The binder covers a surface of a DUF2116 family Zn-ribbon domain-containing protein from Bacteroidota where two helices, a loop and neighbouring strands place hydrophobic side chains among charged ones. The binder is a 67-residue minibinder that meets this surface with two helices.

Target sequence: MEPKTCLHCSKELVGRADKKFCDNQCRNEYNNTQNGTSNNYIRKVNRIIKMNRNILAELTPKDKSIKVTQKELTKLGFSFEYFTNTYTTKAEKTYFFCYEYGYLDLGSNYFALVYNKSYFEEK

Starting binder: SILYEIREILFNILKSLIMMRRRLRREGRLEEAEIVYKMIEIQKEYFYVIVKMVFIADELEEKLENQ

Predicted structure:
Amino acid sequence: MEPKTCLHCSKELVGRADKKFCDNQCRNEYNNTQNGTSNNYIRKVNRIIKMNRNILAELTPKDKSIKVTQKELTKLGFSFEYFTNTYTTKAEKTYFFCYEYGYLDLGSNYFALVYNKSYFEEK
Amino acid sequence: SILYEIREILFNILKSLIMMRRRLRREGRLEEAEIVYKMIEIQKEYFYVIVKMVFIADELEEKLENQ
């Protein structure tokens, strides 16, 4: 049977069976490390979405849509896994947005890219 | 068809310029990145034109097949 150890420093624990930390200092340091890990993941996802937005911005005119292929998007580093929000039209077409720029699956590996002129307007 | 080949060539040029601008910005070479940005804007216009031609050509081929 392995001795029970502190989740932060790995020293042997003495006391109740449900004890997880040596003291409050170890508990606080462990929690701070976990919060830092979560913040790093959040920053990673935001960076991916920002890259997606920049790719769409490079390709998309502000006054009309353009049609591109899935391969063209992925060659620039686009990730379909992450976006900020969606919008579904009355015709049941669903646009995916990375901030002010969006994309719509047209089938046959084509996408329509659009710019939302109203994005920065007051809500 | 030749239009699809032209589209691919124009896109590859555009992609190369975009990648070059990304590299220049990472290296802090912002004046050079701005020059490449001007080239990108011109290249986008060529790409937009060929995209339109591809869809017009596809429409024509569809009508000819229905004869």

Every structure and outcome here is computed, and none rests on a binding measurement. All mutations are in the binder. Each mutant is made from the running best, initially the starting binder, and compared with it.

What does p.Phe47Leu do? Phe47, in helix 2, rests against target Ile66.

Result: The mutant ranks lower, with no reliable pose predicted. Leucine is still hydrophobic, but may not fill the space as the flat ring does.

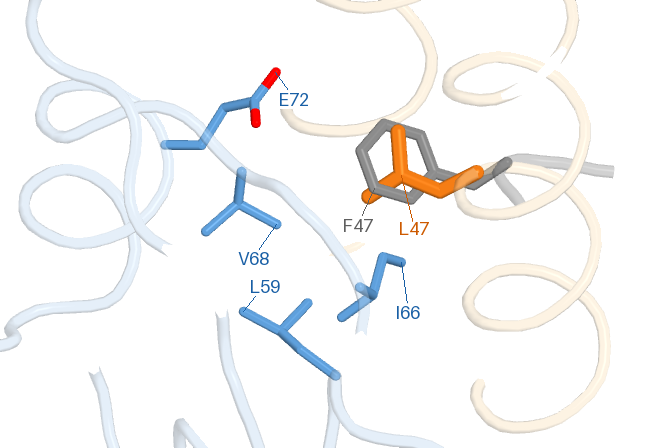
p.Phe47Leu with target Leu59, Ile66, Val68 and Glu72, showing the old side chain in gray, the new in orange and target residues in blue. Dashes in these pictures mark polar contacts in a single prediction; the discussion ignores those that don't recur across predictions.

How does p.Ile18Val fare? Ile18, in helix 1, lies against target Glu58 and Leu76.

Result: It ranks lower, and its placement is uncertain. Valine is one carbon shorter, which probably loosens the packing.

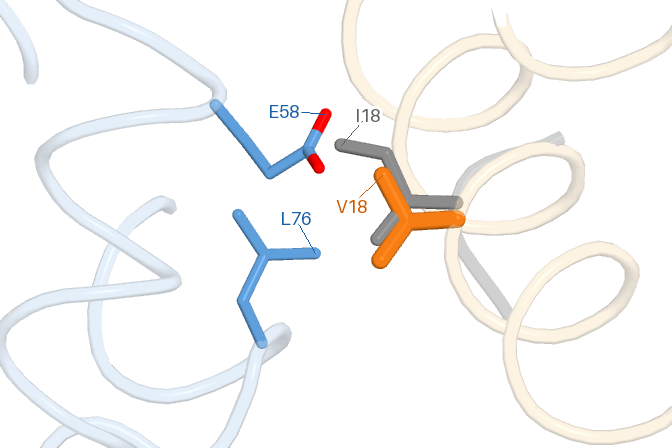
p.Ile18Val with target Glu58 and Leu76.

What follows from p.Leu14Tyr? Leu14, in helix 1, only grazes target Leu59.

Result: The ranking drops, and no dependable complex emerges. A bulky ring may not fit here.

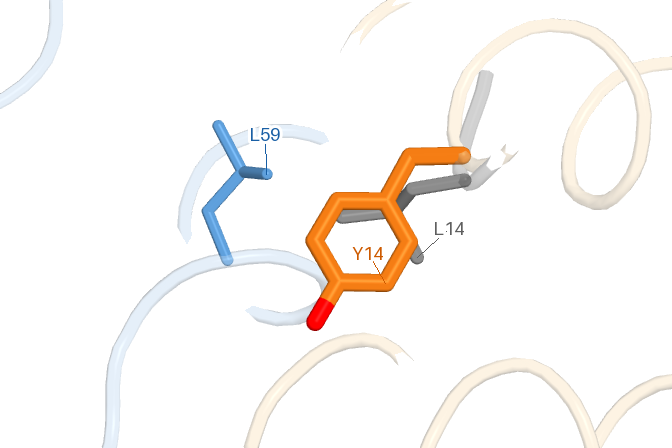
p.Leu14Tyr with target Leu59.

What about p.Tyr4Val/p.Val51Gln? Tyr4 in helix 1 brushes target Tyr110, and Val51 in helix 2 brushes target Lys67.

Result: The pair ranks lower, without a clear binding mode. Either the lost ring or the added polar group could be responsible.

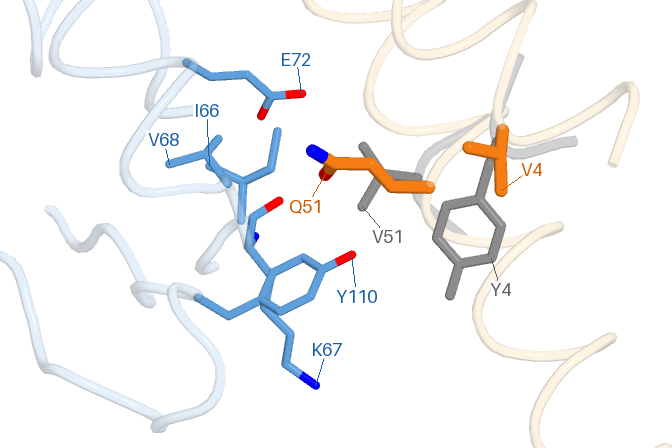
p.Tyr4Val/p.Val51Gln with target Ile66, Lys67, Val68, Glu72 and Tyr110.

How does p.Glu8Asp compare? Glu8, in helix 1, makes marginal contact with target Lys75.

Result: This mutant ranks lower and cannot be placed with confidence. Aspartate keeps the charge, so its shorter reach or weaker preference for helices may be the cause.

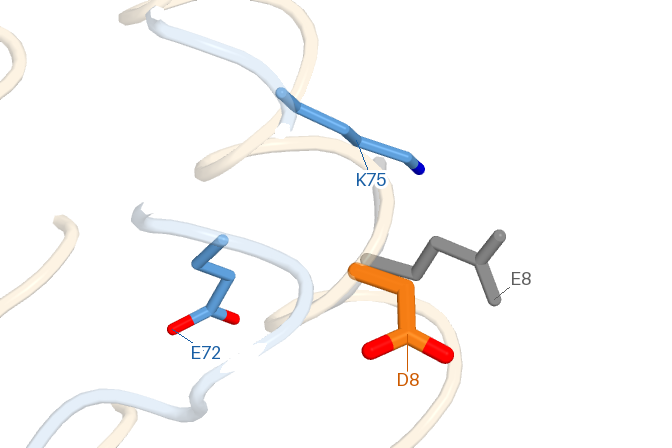
p.Glu8Asp with target Glu72 and Lys75.

What happens with p.Leu14Phe? Leu14 has just its light contact with target Leu59.

Result: Phenylalanine ranks lower, leaving the pose in doubt. Tyrosine does the same, which points to ring bulk more than to the hydroxyl.

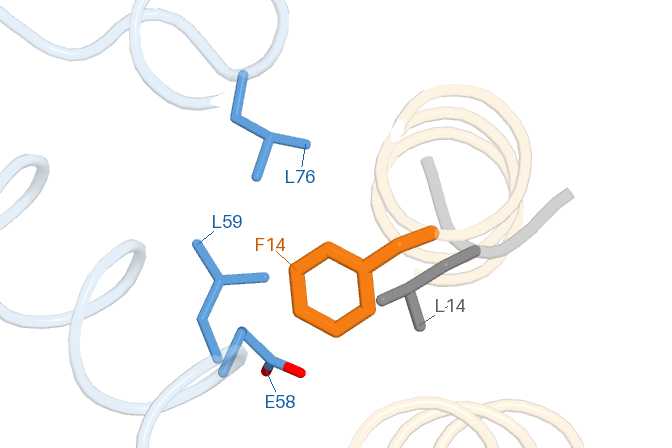
p.Leu14Phe with target Glu58, Leu59 and Leu76.

What is the effect of p.Tyr48Pro? Tyr48, in helix 2, hydrogen-bonds to the backbone of target Leu59 and packs against target Pro61 and Ile66.

Result: The design ranks lower, with no settled pose. Proline offers neither the aromatic face nor the hydroxyl, and may also kink the helix.

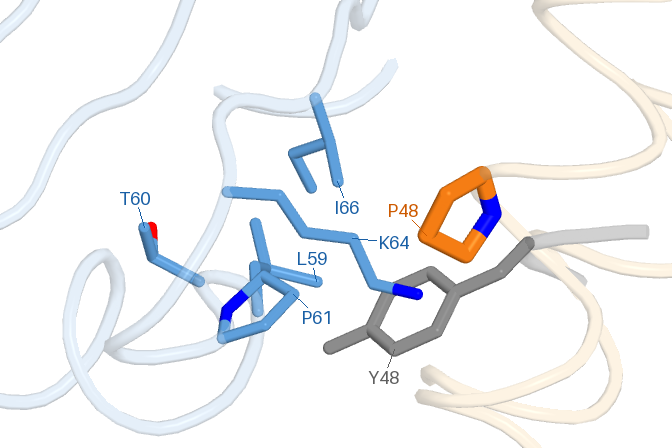
p.Tyr48Pro with target Leu59, Thr60, Pro61 and Ile66.

And p.Tyr48Met? This replaces the same tyrosine, with its contacts to target Leu59, Pro61 and Ile66.

Result: Methionine also ranks lower and yields no trustworthy complex. It suits helices well, so the loss of tyrosine's contacts is the likelier shared cause.

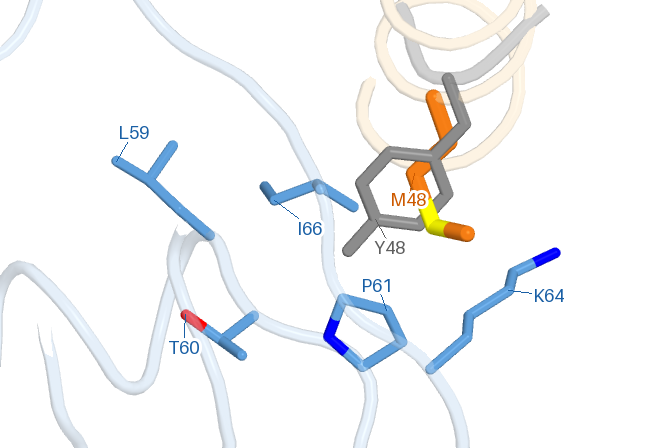
p.Tyr48Met with target Leu59, Thr60, Pro61 and Ile66.

Where does p.Arg21Tyr land? Arg21, in helix 1, has no consistent target contact in the running best.

Result: It ranks lower, with uncertain docking. The contacts do not explain this, though a positive charge near target Glu58 may be useful.

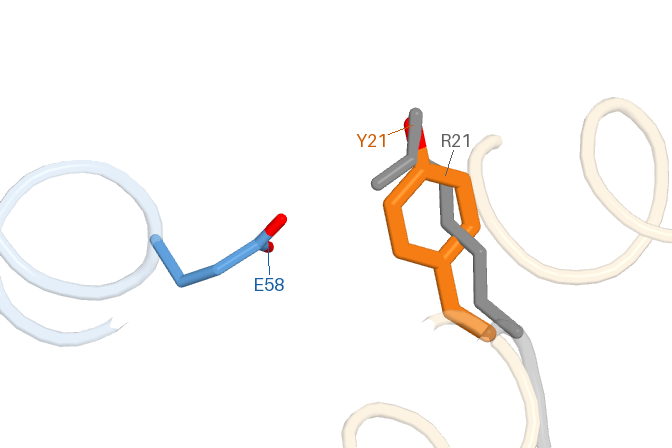
p.Arg21Tyr with target Glu58.

What comes of p.Arg22Gln/p.Tyr48Met? Arg22 in helix 1 hydrogen-bonds to the backbone of target Leu76, while Tyr48 contacts target Leu59, Pro61 and Ile66.

Result: The double mutant ranks lower and lacks a reliable pose. Since p.Tyr48Met does this alone, the effect of p.Arg22Gln remains unknown.

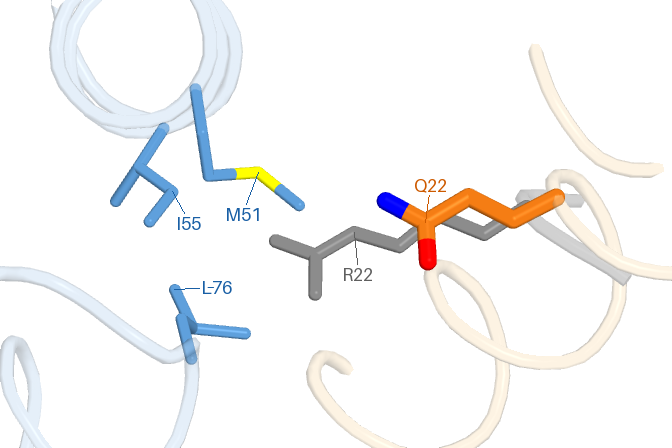
The p.Arg22Gln mutation with target Met51, Ile55 and Leu76.

What does p.Tyr37His do? Tyr37, in helix 2, makes no lasting contact with the target.

Result: The mutant ranks far higher and becomes the running best. His37 has no steady contact either. Elsewhere, binder Lys44 gains a salt bridge to target Glu58, while binder Glu41 comes near that same negative charge, normally an unfavorable pairing. The benefit may be indirect, perhaps through how the helices settle, but the contacts do not establish a cause.

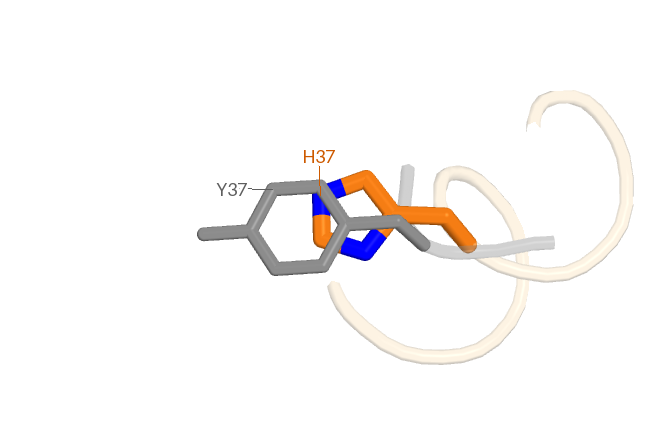
p.Tyr37His, with no target residue near enough to be drawn.

How does p.Phe47Arg fare? In the running best, Phe47 packs against both Ile66 and Glu72 of the target.

Result: It ranks far lower, and the pose becomes unreliable. Arginine could in principle pair with Glu72, but a flexible charged chain probably replaces the ring poorly beside Ile66.

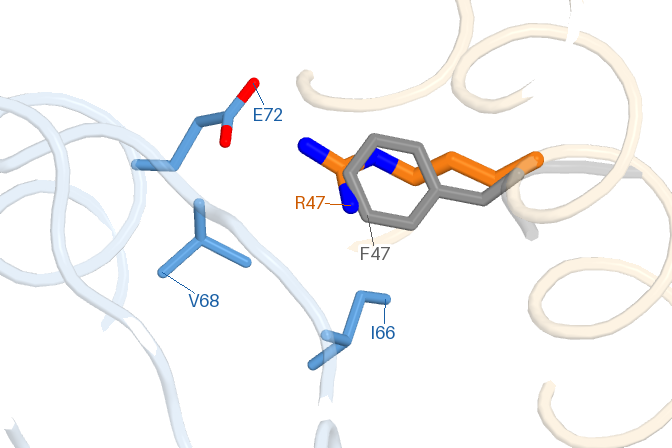
p.Phe47Arg with target Ile66, Val68 and Glu72.

What about p.Phe47Tyr? Again the starting point is a ring lying against target Ile66 and Glu72.

Result: Tyrosine ranks higher and is carried forward with His37. Tyr47 keeps both packing contacts and adds a hydrogen bond to target Glu72. The likely advantage is that the ring stays while its hydroxyl finds a polar partner.

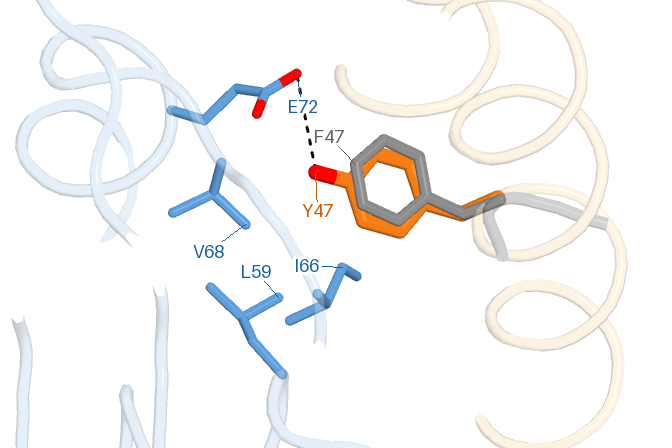
p.Phe47Tyr with target Leu59, Ile66, Val68 and Glu72.

How does p.Arg21His compare? Arg21 now forms a salt bridge with target Glu58.

Result: The ranking falls far lower, with no convincing pose. Histidine is shorter and mostly uncharged, so it probably cannot keep the bridge. Like tyrosine earlier, it removes a long, positive side chain.

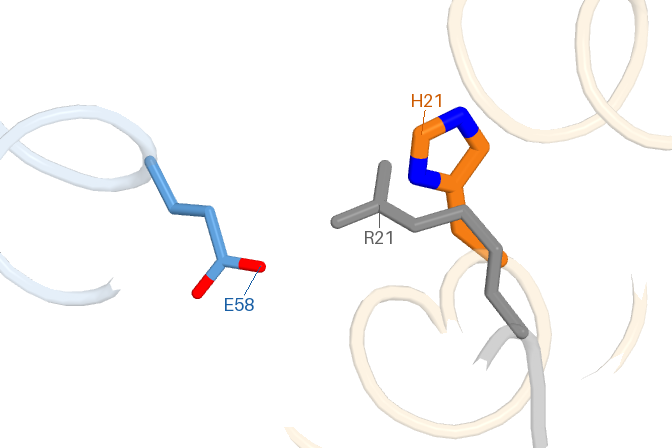
p.Arg21His with target Glu58.

What follows from p.Met19Phe/p.Tyr47Lys? Met19 in helix 1 touches target Leu76. Tyr47 packs against target Ile66 and Glu72 and hydrogen-bonds to the latter.

Result: Together they rank far lower, and no clear complex is predicted. Losing the ring at 47 fits the earlier pattern, but Phe19 may contribute too.

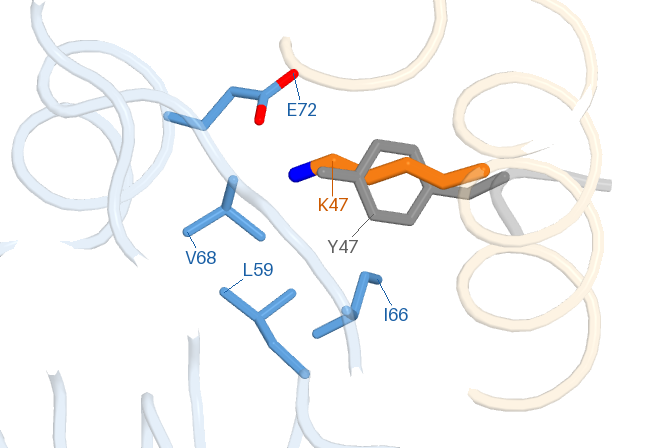
The p.Tyr47Lys mutation with target Leu59, Ile66, Val68 and Glu72.

What happens with p.Tyr4Trp/p.Phe11Asn? Tyr4 skims target Tyr110, while Phe11, also in helix 1, lies across target Glu72, Lys75 and Leu76.

Result: This combination ranks far lower, its placement unresolved. Small, polar asparagine plausibly gives up the ring's broad packing, although its effect cannot be separated from that of Trp4.

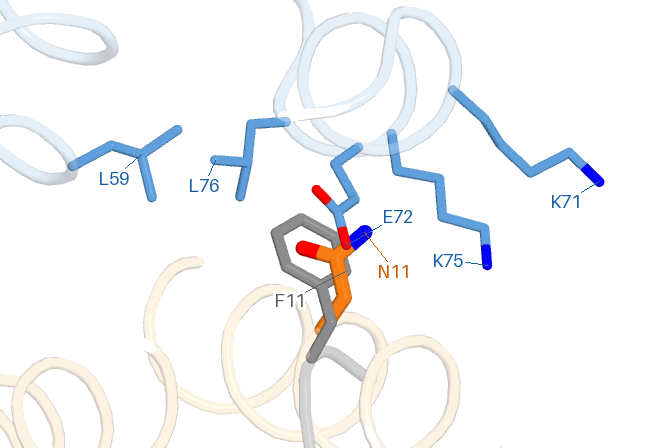
The p.Phe11Asn mutation with target Glu72, Lys75 and Leu76.

Where does p.Phe11Arg/p.Tyr47Ser land? Phe11 covers target Glu72, Lys75 and Leu76, and Tyr47 contacts target Ile66 and Glu72.

Result: The mutant ranks far lower, without a dependable pose. Both rings flanking target Glu72 are gone, and either loss might be enough.

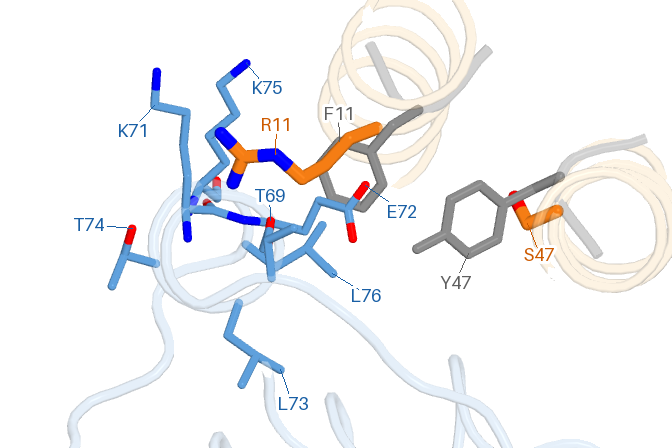
p.Phe11Arg/p.Tyr47Ser with target Lys71, Glu72, Lys75 and Leu76.

What is the effect of p.Ile40Val/p.Phe55Asp? Both sit in helix 2, where Ile40 grazes target Glu58 and Phe55 now only brushes target Lys67.

Result: The pair ranks higher and becomes the running best. Val40 still grazes Glu58, while Asp55 forms a salt bridge with Lys67. Trading a little-used ring for a complementary charge is a plausible reason, but neither mutation is tested alone.

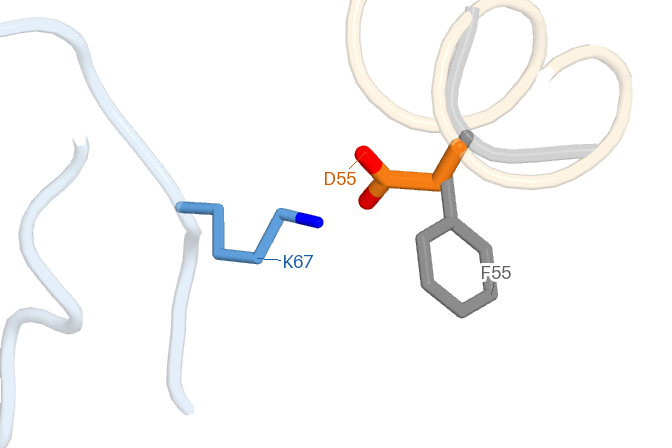
p.Ile40Val/p.Phe55Asp with target Lys67.

The overall best design is p.Tyr37His/p.Ile40Val/p.Phe47Tyr/p.Phe55Asp. It ranks far higher than the starting binder, and its interface is predicted with confidence.

Final binder: SILYEIREILFNILKSLIMMRRRLRREGRLEEAEIVHKMVEIQKEYYYVIVKMVDIADELEEKLENQ

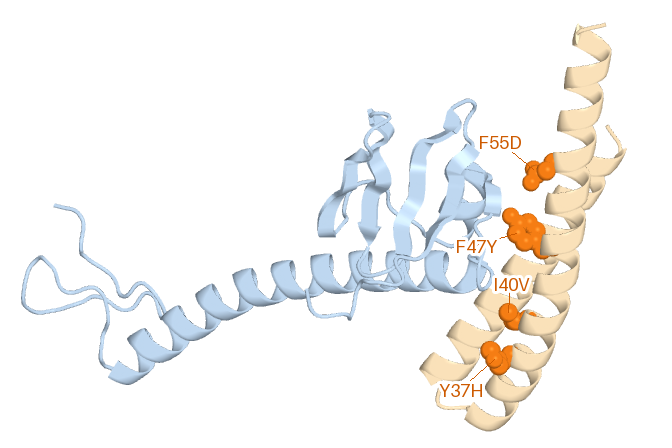
The whole final complex, with the target in pale blue, the binder in pale orange and side chains that differ from the start as orange spheres.

What does this target want from a binder? The predictions favor aromatic rings that also make hydrogen bonds on helix 2: Tyr47 for target Ile66 and Glu72, and Tyr48 for target Pro61, Ile66 and the Leu59 backbone. On helix 1, they favor hydrophobic cover for target Leu76 from Phe11, Ile18 and Met19, though only Ile18 is tested alone.

Around this packing, the modelled interface pairs opposite charges. Binder Arg21 and Lys44 meet target Glu58, binder Arg7 meets target Glu72, and binder Asp55 meets target Lys67. Binder Arg7, Arg22 and Lys44 also hydrogen-bond to the target backbone. Histidine is favored over tyrosine at binder position 37, despite making no steady contact.

The predictions argue against removing the binder's rings at 47 or 48, putting a ring at 14, replacing Arg21 with tyrosine or histidine, and shortening Ile18 or Glu8.